User: The target is a 4Fe-4S dicluster domain-containing protein from a Candidatus Bathyarchaeota archaeon, and the starting design is an 82-residue minibinder.

Target: MRITVDLNKCIGCGACELACSQKNDGAFRISKARIRVDKGPETILRDKKFAVYVCHQCENAPCILSCPQGALFKDSTTGIVKVDEDKCIGCSLCVQACPYNAIWIDALKGKAFKCQICDQVQPPCVNICPRNALSIGGGE

Starting design: DDEKKYVIKLIAALLWARRLFKKKGGKISEEDFDEVLEFLRELMPDEDDKKLKKLAKKIIKKIKNVKNPDKIVREAIEIYKQ

The predicted pose of the binder on its target:
């Protein structure tokens, strides 16, 4: 299960970033968002070449394999890849290991953070998208 | 709720328009108004077009005077309360 993206529908508005950071961190801060839209040097609709970075919930997660502290793990009940902030030392190895560029270090906490699908409860990024470019999908 | 969703979209619109304004060196033409309006139509597809035109004018006025992105949330709230 993961947040899936249809880039053909994306308009690069960044509403998903704002909704995510507000729900998960109580602030409208794109740097705290666990989904990120690369709007490129062109923020106008003309080219519509956007990239969206959000965790793929990999089966053989490189972020887990790279973590020397065991801070990244799969939840035994849901299979969701999560960050244990108590174990995380902020070394950034998981950032380098992620092939989808979808994990970051929180500048204030010094801890890794990433999308955890809002524990499968109505992710605000899906709900806010005006183009329905985002959905919950993946294996059954 | 719907109010929170609308405020989020206003913030997104202001940030998008600020990038347009910055790229244009502070000059807004009729073509730029049309670009803001087109963006708003895609961002708020269920909203009345007359309201979107008024909103585009408010957004353009606000971004001309905003140099600090930290004020964007405040500007969005002011537009919402109008």
């Amino acid at each position: 299960m993961r947040i899936t993206v249809d880039l053909n529908k994306c308009i690069g508005c960044g509403a998903c970033e704002l909704a995510c950071s507000q729900k998960n961190d109580g602030a409208f801060r794109i740097s705290k968002a666990r989904i990120r839209v690369d709007k490129g040097p062109e923020t106008i609709l003309r080219d519509k070449k956007f990239a969206v970075y959000v965790c793929h919930q990999c089966e053989n997660a490189p972020c887990i394999l790279s973590c020397p502290q065991g801070a990244l793990f799969k939840d035994s009940t849901t299979g969701i890849v999560k960050v244990d902030e108590d174990k995380c030392i902020g070394c950034s190895l998981c950032v380098q290991a992620c092939p989808y560029n979808a994990i970051w270090i929180d500048a204030l906490k010094g801890k890794a953070f990433k999308c955890q699908i809002c524990d499968q409860v109505q992710p605000p990024c899906v709900n806010i998208c005006p183009r329905n470019a985002l959905s919950i999908g993946g294996g059954e | 709720d719907d109010e929170k969703k609308y405020v989020i979209k206003l913030i997104a619109a202001l940030l998008w328009a600020r990038r347009l304004f910055k790229k244009k060196g502070g000059k807004i033409s009729e073509e730029d108004f049309d670009e803001v309006l087109e963006f708003l139509r895609e961002l708020m597809p269920d909203e009345d077009d007359k309201k979107l035109k008024k909103l585009a004018k408010k957004i353009i006025k606000k971004i001309k005077n905003v140099k600090n992105p930290d004020k964007i949330v405040r500007e969005a709230i002011e537009i919402y309360k109008q």

How does the binder sit?

Reply: Mainly through helices 1 and 2. On helix 1, I8 nestles among target A15, L18, A19, F28 and I128, with binder I11 and A12 alongside, while W16 reaches target I44. On helix 2, F39 and L43 cover target C13. V73, on helix 4, meets target F28. These structures are modeled, so every effect on binding is a prediction rather than a measurement.

User: The first trial changes binder A to M at position 12 and R to N at position 19. What happens?

Reply: The pair is predicted to be strongly deleterious, and no reliable binding arrangement emerges. Binder A12 sits against target A15, where methionine may not fit. Binder R19's contact with target K39 is also at stake, so the cause is uncertain. The starting design remains the incumbent, the best so far.

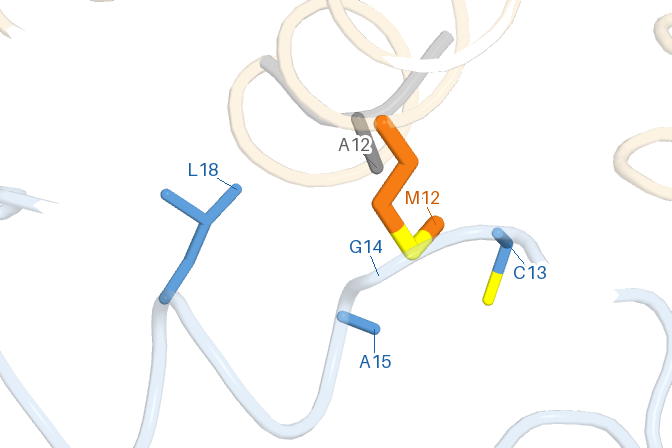
A to M at position 12 near target C13, G14, A15 and L18, with the old side chain gray, the new one orange and target residues blue. These views use one predicted model apiece and draw its polar contacts as dashes; the discussion ignores those that don't recur across predictions.

User: What about A to V at position 17 and P to E at position 69?

Reply: This is predicted to be beneficial, and both changes enter the incumbent. Neither position, in helices 1 and 4 respectively, touches the target consistently before or after, so contacts do not explain the gain.

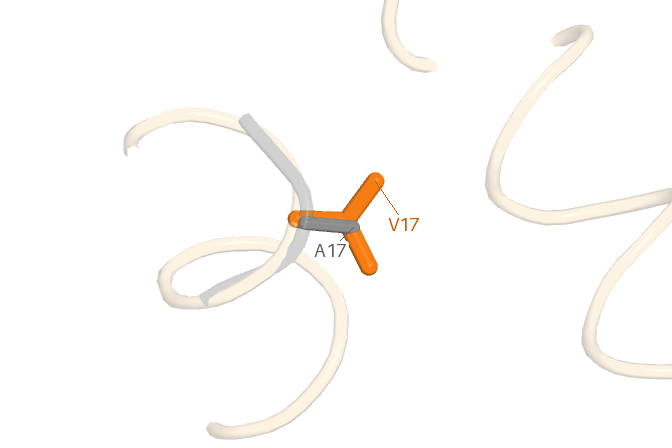
A to V at position 17, with no target residue close enough to draw.

User: And K to M at position 9, I to N at position 11 and K to R at position 23?

Reply: Together they are predicted to be deleterious, and are dropped. Binder M9 keeps target I128 and adds P130, while position 23 shifts from target T43 to E42. Binder N11 keeps target L18 but loses F28, which binder V7 now touches. A polar amide may suit that hydrophobic patch poorly.

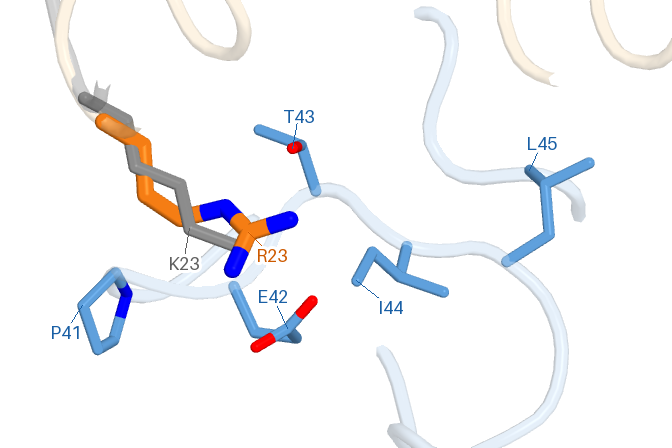
K to R at position 23, beside target P41 through L45.

User: How do E to F at position 38 and D to N at position 70 fare?

Reply: They are predicted to be neutral, so the incumbent stands. Binder E38 only grazes target R46, whereas F38 lies against target L45 and R46, with no evident reward. Binder position 70 has no lasting contact either way.

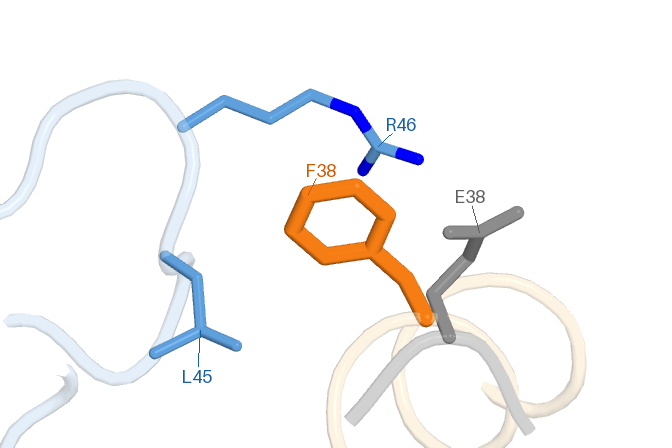
E to F at position 38, with target L45 and R46.

User: What of K to G at position 23 with E to R at position 38?

Reply: This trial is also predicted to be neutral, and is not kept. Glycine reduces the packing against target T43 to a light touch, and binder R38 brings a positive charge near target R46. Both seem tolerated, though a new contact between binder W16 and target L45 could compensate.

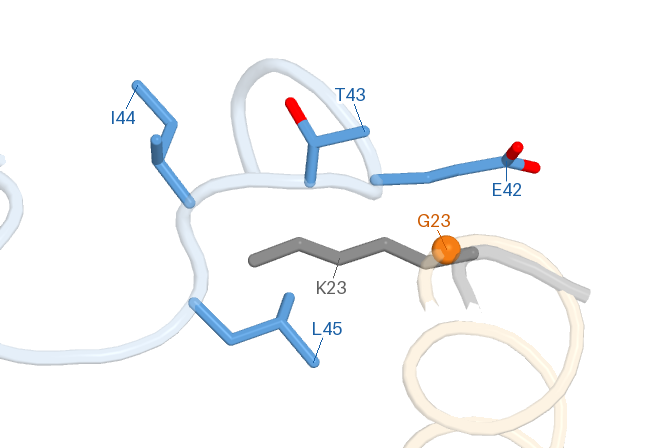
K to G at position 23, near target E42 through L45.

User: Next is K to D at position 23, E to D at position 35 and L to F at position 43.

Reply: The set is predicted to be strongly deleterious. Neither aspartate engages the target. Where binder L43 touches target C13, F43 also reaches I11, A15 and P130, yet binder K4 loses target Q22 and binder E42 loses target I11. The larger ring may nudge the binder out of place.

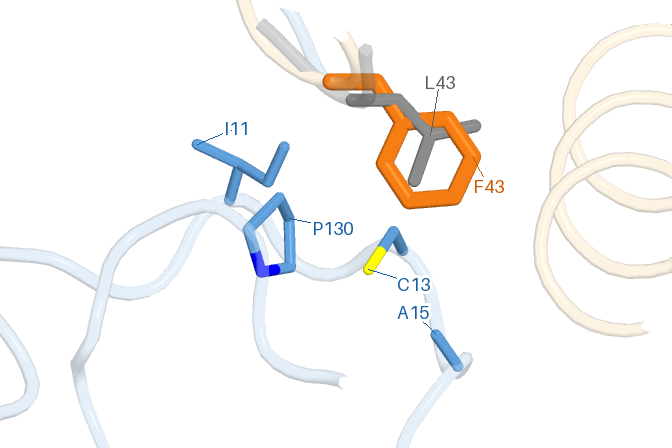
L to F at position 43, among target I11, C13, A15 and P130.

User: What follows from I to V at position 8, L to Y at position 20 and V to A at position 73?

Reply: The combination is predicted to be deleterious. Binder Y20 gains target I44, binder A73 retains target F28, and binder E38 and E42 pick up target R46. However, the shorter V8 lets go of target L18 and A19, and binder K4 leaves target Q22. Underfilling that hydrophobic patch may outweigh the gains.

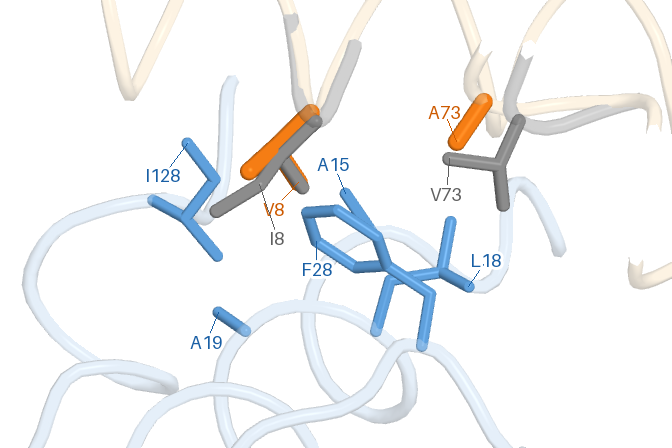
I to V at position 8 and V to A at position 73, with target A15, L18, A19, F28 and I128.

User: And W to K at position 16, E to T at position 35 and L to W at position 43?

Reply: These are predicted to be strongly deleterious, leaving the binder without a dependable placement. In the incumbent, W16 only brushes target G12 and L45, E35 has no stable partner, and L43 rests on target C13. Excess bulk at position 43 is again a suspect, though it is not isolated.

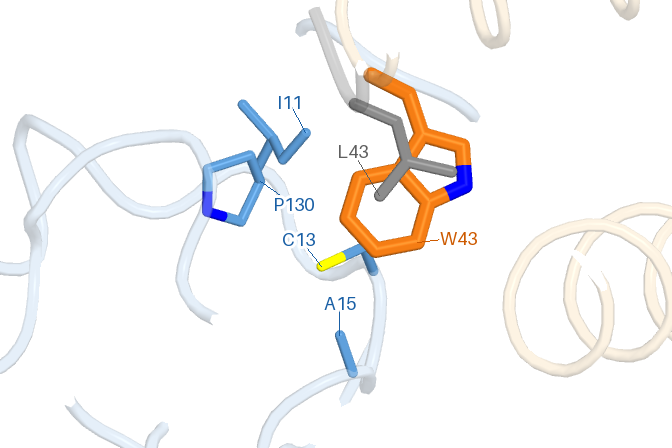
L to W at position 43, with target I11, C13, A15 and P130.

User: How about I to T at position 8 and E to D at position 35?

Reply: The effect is predicted to be neutral, and the incumbent stays. Binder T8 loses target A15 but, unlike valine, holds L18 and A19, which may explain the tolerance. Binder D35 just reaches target R46, while binder K4 loses target Q22.

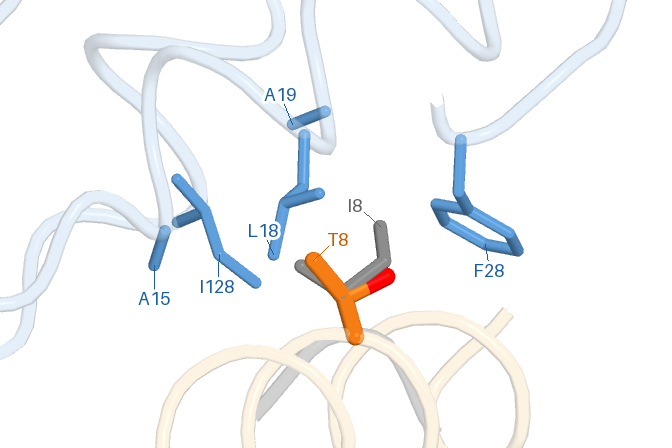
I to T at position 8, among target A15, L18, A19, F28 and I128.

User: Consider L to M at position 14, L to N at position 52 and K to E at position 53.

Reply: They are predicted to be neutral, and none is retained. These sites in helices 1 and 3 stay off the interface. New contacts elsewhere, including a hydrogen bond from binder K23 to the backbone of target P41, bring no clear advantage.

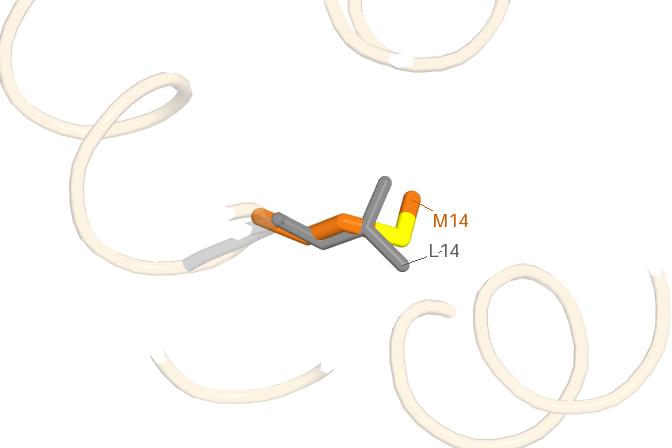
L to M at position 14, with no target residue within drawing range.

User: What do R to Y at position 19 and E to W at position 42 do?

Reply: The pair is predicted to be neutral, leaving the incumbent in place. Binder Y19 removes a like charge beside target K39, adds target I44 and hydrogen bonds to the backbone of target G40. Binder W42 keeps target I11 and adds R131. The contacts look favorable and do not explain the flat result.

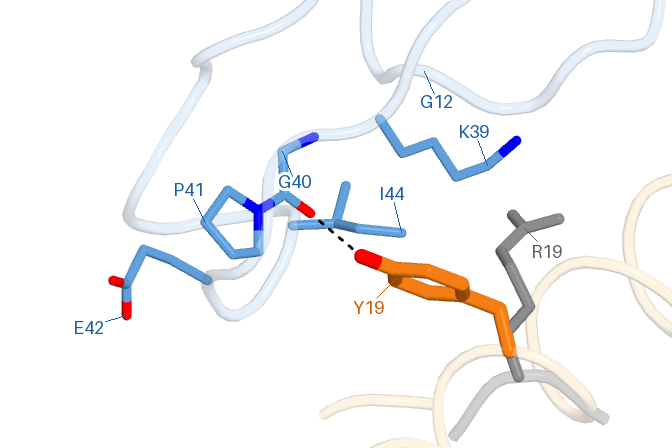
R to Y at position 19, near target K39, G40 and I44.

User: And K to M at position 4, L to H at position 15 and E to D at position 35?

Reply: This trial is predicted to be beneficial, and all three changes join the incumbent. Binder M4 keeps target Q22 and adds F28, a natural partner for a nonpolar chain. Binder H15 loosens leucine's contact with target L18, while the previously unengaged position 35 forms a salt bridge with target R46. On helix 4, E69 and D70 now pair with target R29, and E69 hydrogen bonds to the backbone of target I30. No single change can take the credit.

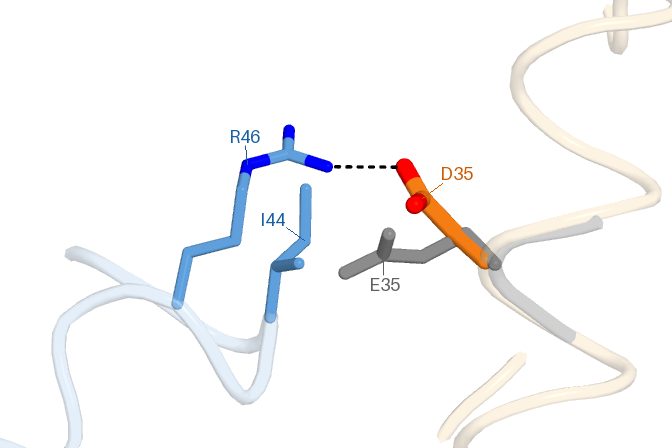
E to D at position 35, with target I44 and R46.

User: What about I to T at position 8, W to E at position 16 and V to I at position 36?

Reply: Against the new incumbent, they are predicted to be neutral and are not kept. Binder T8 again loses target A15, and binder I36 now skims target L45. Binder E16 trades packing against target T43 and I44 for a salt bridge with target K39. That may offset the bridges lost from binder E42 and E69.

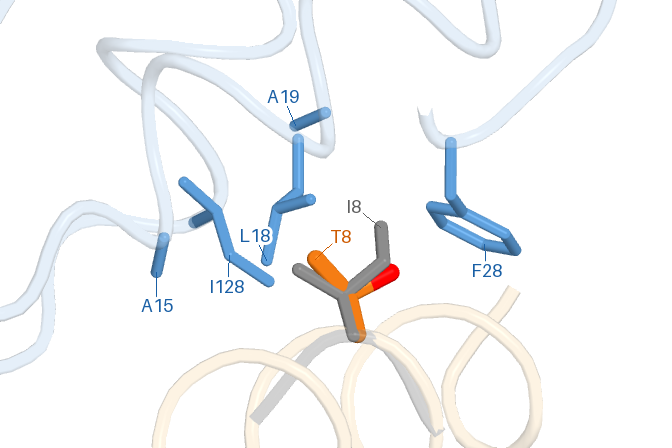
I to T at position 8, beside target A15, L18, A19, F28 and I128.

User: And I to T at position 8 and V to I at position 36, with E to L at position 42?

Reply: This too is predicted to be neutral, so the incumbent holds. Binder T8 behaves as before, and I36 finds no regular partner. Binder L42 keeps target I11 but gives up the salt bridge with target R131, suggesting that bridge is dispensable.

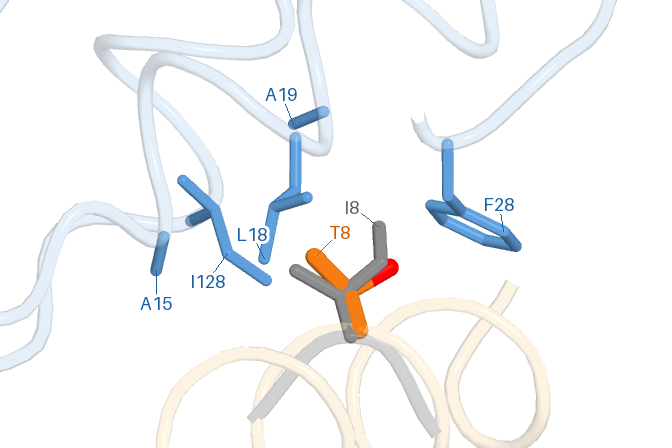
Target A15, L18, A19, F28 and I128 around the change from I to T at position 8.

User: What happens with A to F at position 12, F to S at position 39 and L to M at position 43?

Reply: They are predicted to be strongly deleterious, with no convincing bound arrangement. A ring at position 12 may collide with target A15, and both binder residues covering target C13 are replaced. Either disturbance could be responsible.

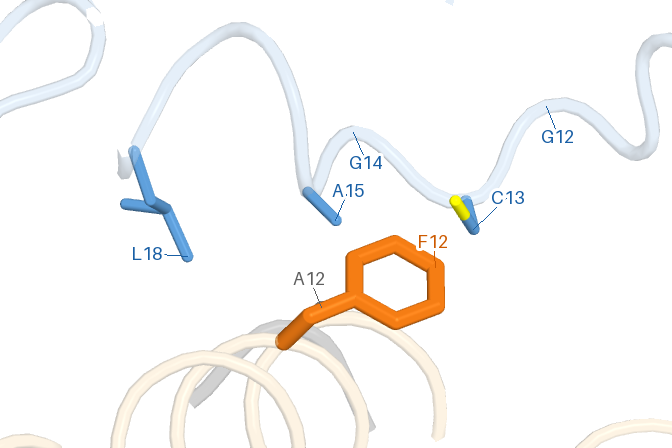
A to F at position 12, near target G12, C13, G14, A15 and L18.

User: How do K to G at position 23, F to T at position 39 and D to S at position 70 fare?

Reply: The set is predicted to be strongly deleterious. Binder T39 touches target L45 instead of C13. Binder S70 loses the bridge to target R29, and binder E69 releases target R29 and I30. Glycine at position 23 removes only faint contacts and is tolerated in an earlier trial, so the other changes are likelier causes.

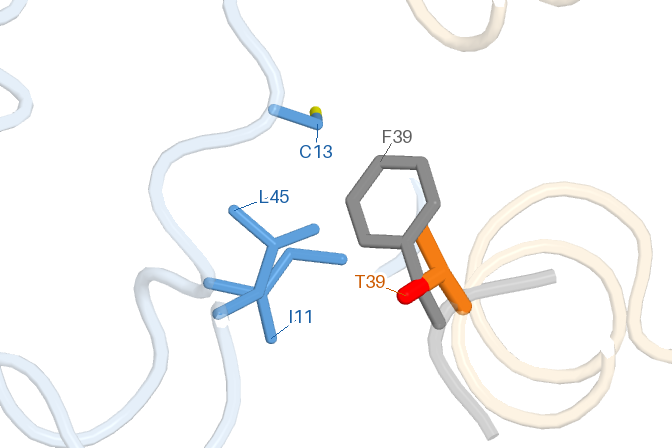
F to T at position 39, with target I11, C13 and L45.

User: Which design comes out best?

Reply: The best predicted binder is: DDEMKYVIKLIAALHWVRRLFKKKGGKISEEDFDDVLEFLRELMPDEDDKKLKKLAKKIIKKIKNVKNEDKIVREAIEIYKQ

It carries K to M at position 4, L to H at position 15, A to V at position 17, E to D at position 35 and P to E at position 69. Its interface is modeled with confidence.

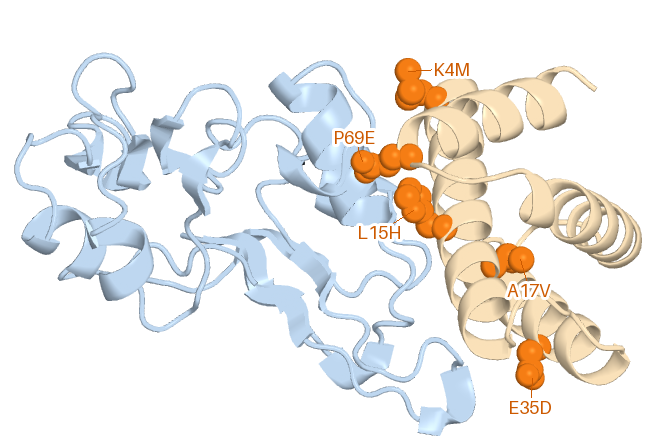
The whole final complex, with the target pale blue, the binder pale orange and side chains that differ from the start as orange spheres.

User: What does this target want from a binder?

Reply: The predictions favor a nonpolar face on helix 1, with M4, I8 and I11 covering the patch around target L18 and F28. Threonine appears tolerated at position 8. They also favor a small A12 against target A15, and hydrophobic F39 and L43 over target C13. Around this core, they favor acidic binder residues opposite arginines: D35 by target R46, and E69 and D70 by target R29. Binder positions 23, 38 and 42 look more permissive.

Since the changes come in groups, the cautions are inferences: avoid bulk at position 12, aromatic rings at 43, small polar residues at 39, and changes that pull helix 1 away from target L18 and F28.